# A nanobody against a Chloroflexota pyridoxamine 5'-phosphate oxidase family protein

The surface covered by the binder combines strands, short helical stretches and loops, with aromatic, aliphatic and polar side chains close together. It belongs to a pyridoxamine 5'-phosphate oxidase family protein from unclassified Chloroflexota, possibly one domain of it. All structures and outcomes here are computed predictions, not assay measurements.

Target sequence: MLDKLYDQVVACLAAHRTCVISVASPEGGQAALVRYRNRGLEVDCLLPRWSDVVYYLQQDPRVSLVVQEEEGRLRWLRGWGLAQIVSRPDWDGWALGNNAGATLQDLYVVVRVVLRRVDLLDEEQGWGVLGTWERSKADGA

Starting nanobody: QVQLQESGGGLVQAGGSLRLSCAASGSISSNDFMGWYRQAPGKQREFVAISGSRRTYYAGSVKGRFTISRDNAKNTVYLQMNSLEPEDTAVYYCNVIIDLTVYWGQGTQVTVSA

Here is the predicted structure of the unmutated complex.
């Protein structure tokens, strides 16, 4: 029973390939729409190396993610976690099409977000009916 | 399509200076990235400097010695290289990044003699 909400969150993450990542900065929030891949609640985001999000997450690693259904039913996920730049990413797993003459590592970083809290939201259930997963609660720690 | 023409490379003694230029043809926004990478023989291409709309970025090995600047009216990026060391010897490539596409120049040789 404790695994049901976890499984729903992981299924939502696995069903999509893009998210919005955001980070705080002295100028306000900075956000980007990015590609991602997940393994459970570890979410690897592909970001341009020279982006504001990458710049600010190195100063404060607290980030949030939003994954939204782009077509059909309005169901979405928002999560909070800590980000770090992956030192040796598996670049072969990130296919970006026609990027001739450049390597992915010249243009991108992979940012791993370890989610600590996730709200699952479904517009058809009303705004007051939310599932919330937290790492300590899910493990019974 | 974007085409890039580098100039300014050459032979210089250690401690000397060079200024590289790269003119881009085609439509480039002030929000696009223009920059420099380099490749020494037998090594992977490495980042040197890049200019975005709000910030410039430098590799640690060149920070304080190299300065990137750009003239958006001329679609031109410059690399002022001071206090050159023999380990700066490489082919220097200009690039422009528009969205997820990278355009590269053909490179200009910089050789720093001891």
């Amino acid at each position: 029973m404790l695994d049901k909400l976890y499984d729903q969150v992981v299924a939502c993450l696995a069903a999509h390939r893009t998210c919005v990542i955001s980070v705080a900065s002295p100028e306000g929030g900075q956000a980007a729409l990015v590609r991602y891949r997940n393994r459970g609640l570890e979410v690897d985001c592909l970001l341009p190396r020279w982006s504001d999000v990458v710049y600010y997450l190195q100063q404060d690693p607290r980030v949030s993610l939003v994954v939204q259904e782009e077509e059909g039913r309005l169901r979405w996920l928002r999560g909070w976690g800590l980000a770090q730049i992956v030192s040796r990413p598996d670049w072969d797993g990130w296919a970006l099409g026609n990027n001739a003459g450049a390597t992915l590592q010249d243009l991108y970083v992979v940012v791993r977000v370890v989610l600590r809290r996730v709200d699952l939201l479904d517009e058809e259930q009303g705004w007051g009916v939310l599932g919330t997963w937290e790492r300590s609660k899910a493990d019974g720690a | 399509q974007v085409q890039l023409q580098e100039s300014g490379g050459g032979l210089v003694q250690a401690g000397g200076s060079l200024r590289l230029s790269c003119a881009a043809s085609g439509s480039i926004s002030s929000n696009d990235f223009m920059g420099w990478y380099r490749q020494a023989p037998g090594k992977q291409r490495e980042f040197v400097a890049i200019s975005g709309s709000r910030r410039t970025y430098y590799a640690g090995s060149v920070k304080g010695r190299f300065t990137i600047s750009r003239d958006n009216a001329k679609n031109t990026v410059y690399l002022q290289m001071n206090s050159l060391e023999p380990e700066d010897t490489a082919v220097y490539y200009c690039n422009v990044i528009i969205d997820l596409t990278v355009y590269w120049g053909q490179g200009t040789q910089v050789t720093v003699s001891a």

Residues are numbered sequentially along each chain, without an antibody numbering scheme. Each design is compared with the parent, the best design up to that point.

1. D99F replaces an aspartate in the binder's CDR3. The starting nanobody has no reliable placement on the target, so its contacts are unknown. The design scores above it and becomes the parent. F99 lies against target T18, L33 and V34, and its backbone hydrogen-bonds to target Y108. This largely nonpolar patch of strands probably suits a hydrophobic group better than a carboxylate, which is costly to strip of water.

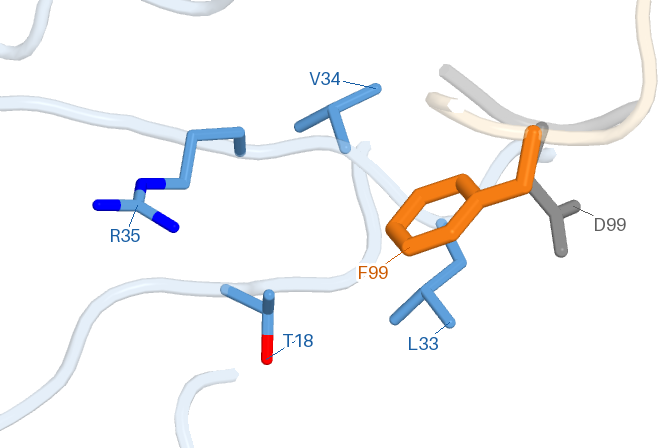
D99F near target T18, L33, V34 and R35, with the old binder laid onto the new pose; the old side chain is gray, the new one orange and the target's residues blue. Dashes in these pictures mark polar contacts in a single prediction; the text follows the consensus of the predictions, so the two can differ.

2. I97V shortens a CDR3 side chain that rests against target L107. The substitution is predicted to be severely damaging, and the model can no longer place the binder with confidence. Valine is only one carbon smaller, which suggests that this position needs enough length to reach the leucine.

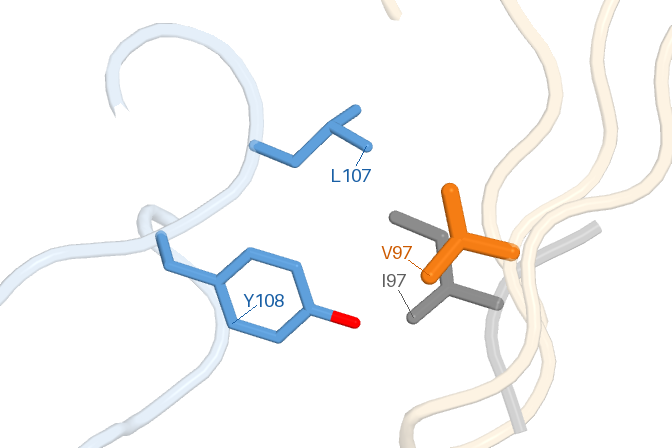
I97V with target L107 and Y108.

3. R54W exchanges a CDR2 arginine that forms salt bridges with target E27 and D52. This design scores far below the parent and has no dependable pose. Tryptophan cannot pair with the acidic groups, and its rigid bulk may also fit poorly between them.

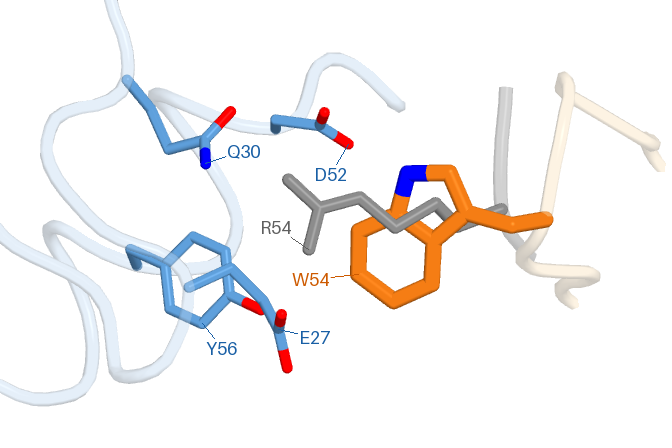
R54W with target E27, Q30, D52 and Y56.

4. T101F alters a CDR3 threonine that only grazes target N99 and Y108. The change is predicted to be highly advantageous and is carried forward. F101 lies along target G97 and N98, while binder V102 gains a backbone hydrogen bond to N98 and takes over from binder L100 in touching target L96. In this parent, the ring probably helps seat CDR3 against the target's loop.

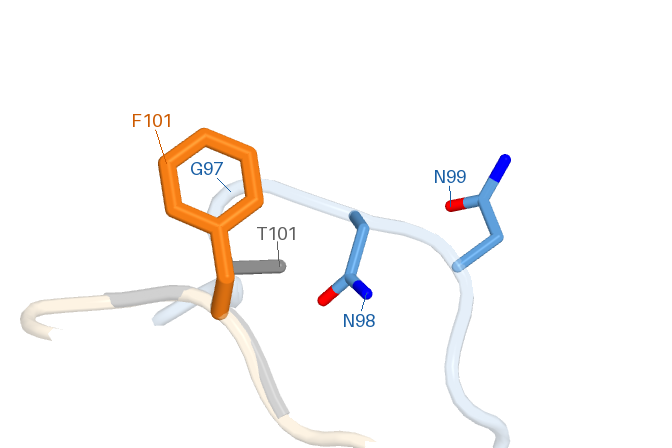
T101F with target G97, N98 and N99.

5. I28V/L100V trims two binder side chains. I28, in CDR1, has no lasting contact with the target; L100, in CDR3, touches target R35 and makes a main-chain hydrogen bond with G97. The pair scores above the parent and replaces it. V100 keeps those contacts and V28 stays out of the interface, while binder I97 gains target Y108 and binder R54 loses its salt bridge to D52. CDR3 may settle a little differently, but neither substitution can be credited alone.

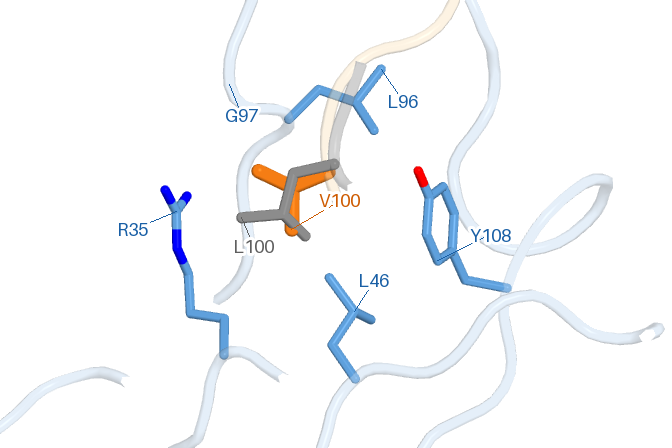
L100V with target R35, L46, L96, G97 and Y108.

6. F101R puts arginine in place of the binder ring lying along target G97 and N98. The result falls below the parent. The backbones of binder R101 and V100 now hydrogen-bond to target Y108, but V100 loses its bond to G97, and binder I97 and V102 leave target L107 and L96, respectively. The ring seems to have supported its neighbors in this arrangement.

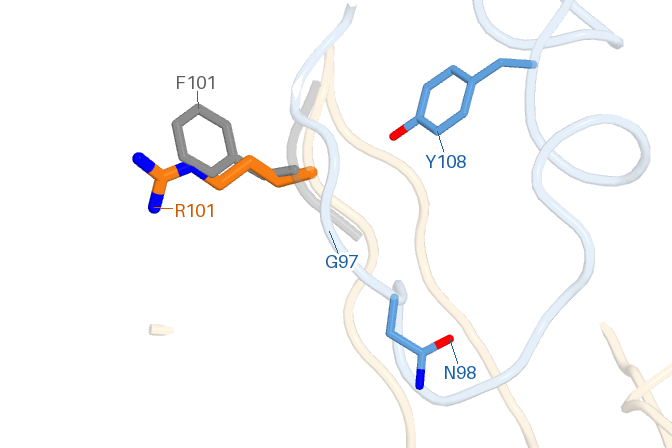
F101R with target G97, N98 and Y108.

7. F33M/I50A/F101R combines that arginine with two other substitutions. In the parent, F33 of CDR1 touches target P48, W50 and S51, I50 of CDR2 touches W50, and F101 touches G97 and N98. The combination is predicted to be advantageous and becomes the parent. Binder M33 and A50 both meet W50, and R101 merely brushes Y108. CDR3 gives up contacts with target L96 and G97, but the framework gains some: Y37 reaches target D106, and R45 hydrogen-bonds to the backbone of target A100. Since F101R alone is damaging, the benefit probably involves one or both of the slimmer side chains, which may make room around the tryptophan.

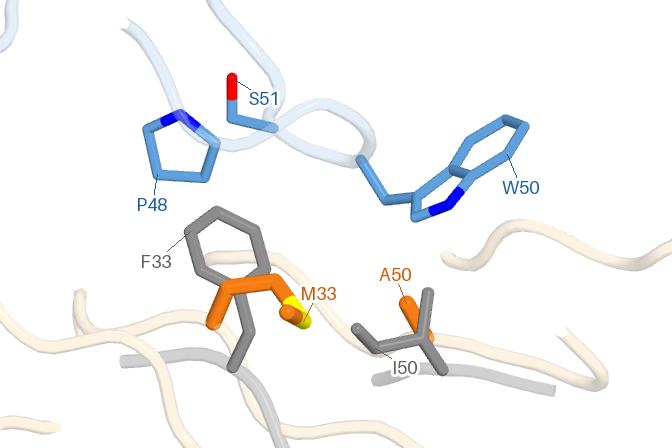
F33M and I50A with target P48, W50 and S51.

8. M33R/I97K introduces positive charges where binder M33 meets target W50 and binder I97 meets target P48, L107 and Y108. The design scores far below the parent, with no trustworthy placement. Burying charge against these nonpolar surfaces is a likely cause, though either substitution could be responsible.

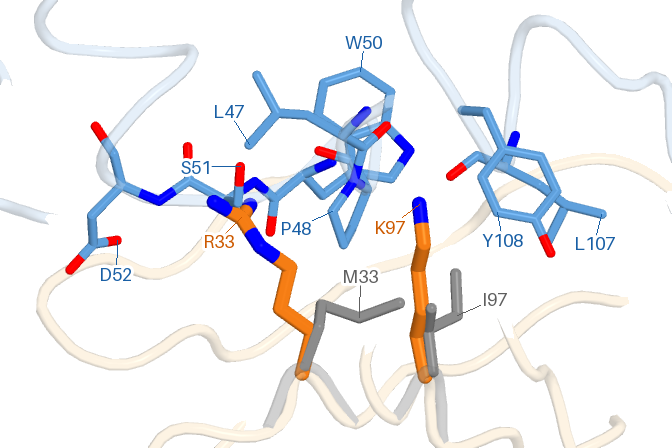
I97K and M33R laid onto the parent's pose, with target L47, P48, W50, S51, D52, L107 and Y108.

9. Y57P/V100T changes CDR2 and CDR3 together. Binder Y57 touches target W50, S51 and Y55, and hydrogen-bonds to D52 and the S51–D52 backbone. Binder V100 touches target R35 and L46, with a backbone hydrogen bond to Y108. The pair is predicted to be damaging. T100 preserves the valine's contacts, whereas P57 retains only W50. Losing the tyrosine's ring and hydroxyl is the likelier cause, although it is not tested alone.

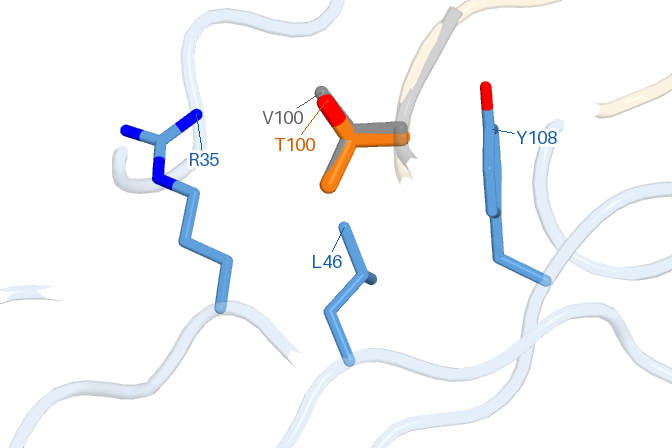
V100T with target R35, L46 and Y108.

10. F99I removes the binder ring that covers target T18, L33, V34 and R35. It is predicted to be tolerated, with no gain, and the parent stays. I99 loses T18 but keeps the rest, so the patch appears to need hydrophobic bulk more than aromaticity.

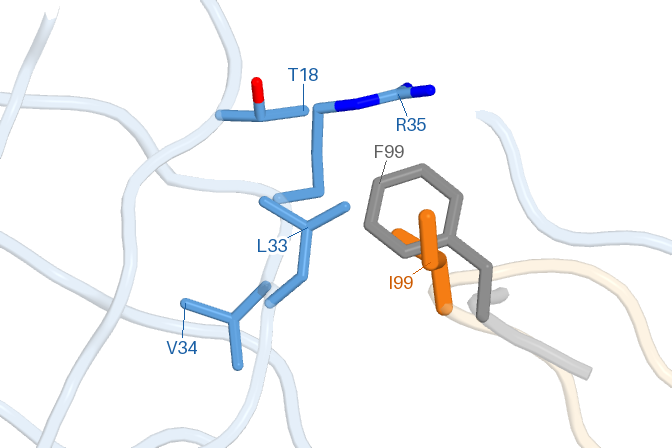
F99I with target T18, L33, V34 and R35.

11. R55V/I97M replaces binder R55, which lies against target D52, Y55 and Y56 and hydrogen-bonds to Y55, along with binder I97, which touches target P48, L107 and Y108. The design scores about level with the parent and is not kept. Both new side chains touch the same residues as before. Hydrogen bonds are traded: target D52 gains them from the backbones of binder V55 and S53, and loses those from binder Y57. The charge at binder position 55 seems dispensable here, and methionine presumably supplies the nonpolar reach that valine lacks at 97.

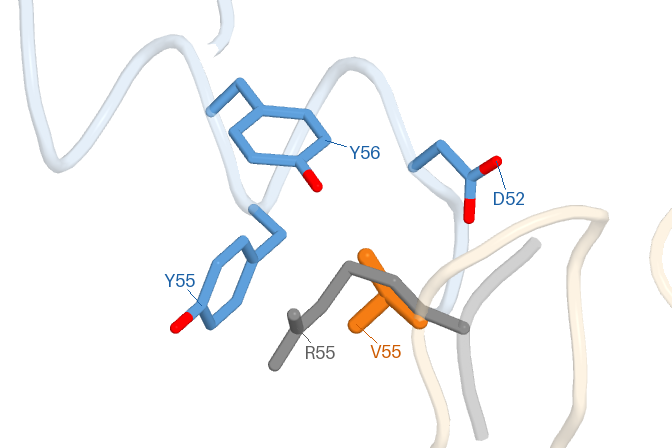
R55V with target D52, Y55 and Y56.

12. F99L offers another replacement for the binder phenylalanine over target T18, L33, V34 and R35. The prediction is essentially unchanged, and the parent is retained. L99 keeps all but R35, again suggesting that a sizable aliphatic group can stand in for the ring.

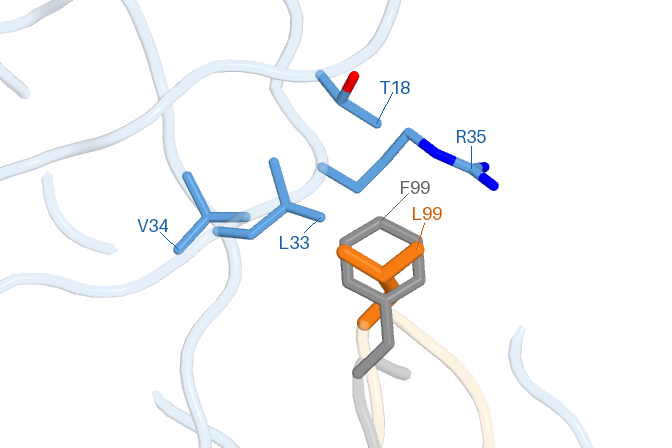
F99L with target T18, L33, V34 and R35.

13. M33F/A50I/F99D restores starting residues where binder M33 and A50 flank target W50 and binder F99 covers target T18, L33, V34 and R35. The design lands far below the parent. F33 and I50 still meet W50, but D99 leaves the strand patch and only skims target P48, and CDR2 loses contacts with D52. The aspartate is a strong suspect given design 1, though crowding at W50 may contribute.

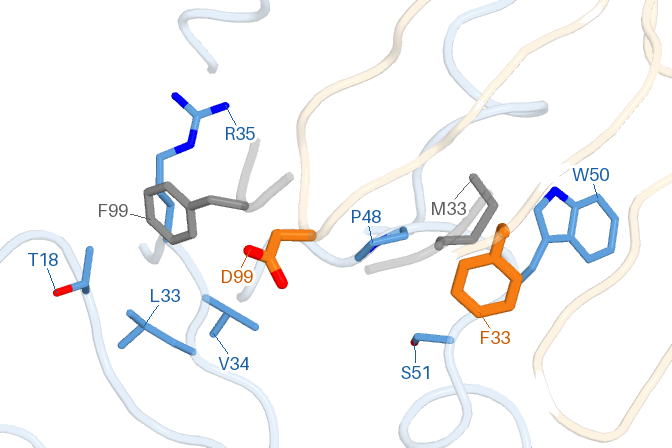
F99D and M33F with target T18, L33, V34, R35, P48, W50 and S51.

14. R101V replaces a binder arginine in only glancing contact with target Y108. The change is predicted to be tolerated and is not adopted. V101 is just as peripheral, so this side chain seems to matter little in the arrangement reached in design 7.

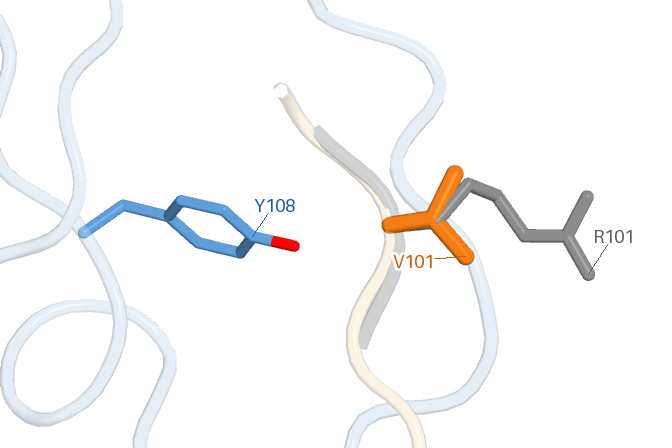
R101V with target Y108.

15. S53Y enlarges a CDR2 serine that hydrogen-bonds to target D52. The design scores on a par with the parent, which stands. Y53 hardly meets D52, suggesting that the serine's bond is expendable, perhaps because neighboring residues also engage the aspartate.

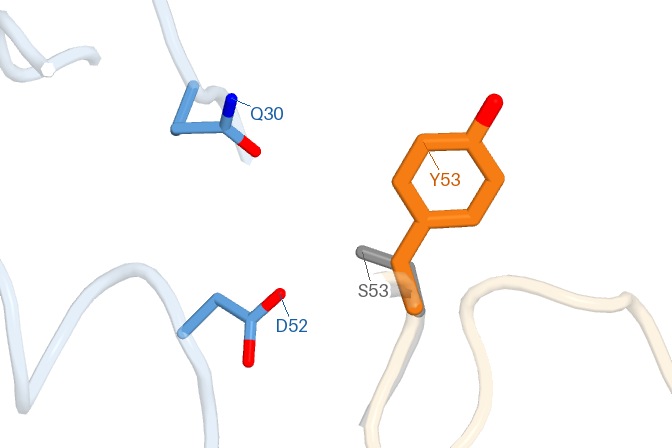
S53Y with target Q30 and D52.

16. A50I/S53G enlarges the binder alanine beside target W50 and removes the serine that bonds to target D52. The pair is predicted to be damaging. I50 still touches W50, and G53 makes little contact with D52. Binder M33 shifts off W50, while binder I97 and W104 lose target L107 and N99, respectively. Since design 15 sheds the serine's bond without penalty, crowding by isoleucine is plausible, but added flexibility from glycine cannot be excluded.

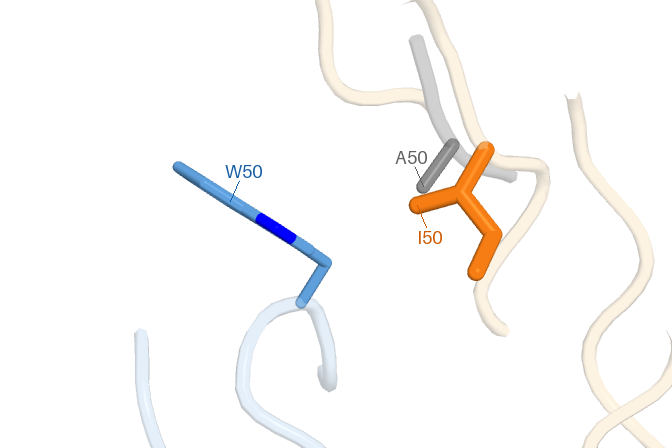
A50I with target W50.

The best overall is design 7, which carries I28V/F33M/I50A/D99F/L100V/T101R relative to the start. It scores far above the starting nanobody, and its interface is predicted with confidence.

Final nanobody: QVQLQESGGGLVQAGGSLRLSCAASGSVSSNDMMGWYRQAPGKQREFVAASGSRRTYYAGSVKGRFTISRDNAKNTVYLQMNSLEPEDTAVYYCNVIIFVRVYWGQGTQVTVSA

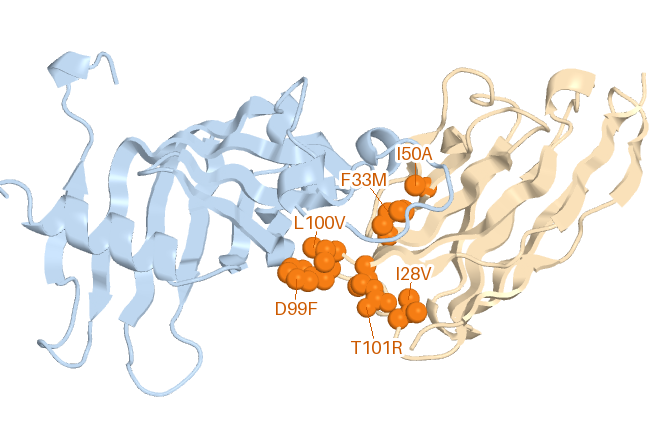
The final complex, with the target pale blue, the binder pale orange and the side chains that differ from the start as orange spheres.

The predictions favor a hydrophobic CDR3. Binder position 99 takes phenylalanine, leucine or isoleucine over target L33 and V34. Position 97 calls for isoleucine, or apparently methionine, against target P48, L107 and Y108, and valine serves at 100 beside target R35 and L46. Position 101 benefits from a ring in the earlier arrangement, but accepts arginine or valine in the final one.

Around target W50, the favored combination is methionine at binder position 33 and alanine at 50, with Y57 supplying both a ring and hydrogen bonds near target D52. Arginine is preferred to tryptophan at binder position 54, while 53 and 55 appear more permissive. Framework residues Y37, Q44, R45 and W104 complete the modelled interface along target N99–L107, and F47 adds to the contact with W50, though none of these is varied.

The predictions argue against aspartate at binder position 99, valine at 97 and tryptophan at 54. On the weaker evidence of combined substitutions, they also discourage positive charge at 33 and 97, proline at 57 and a bulkier side chain at 50.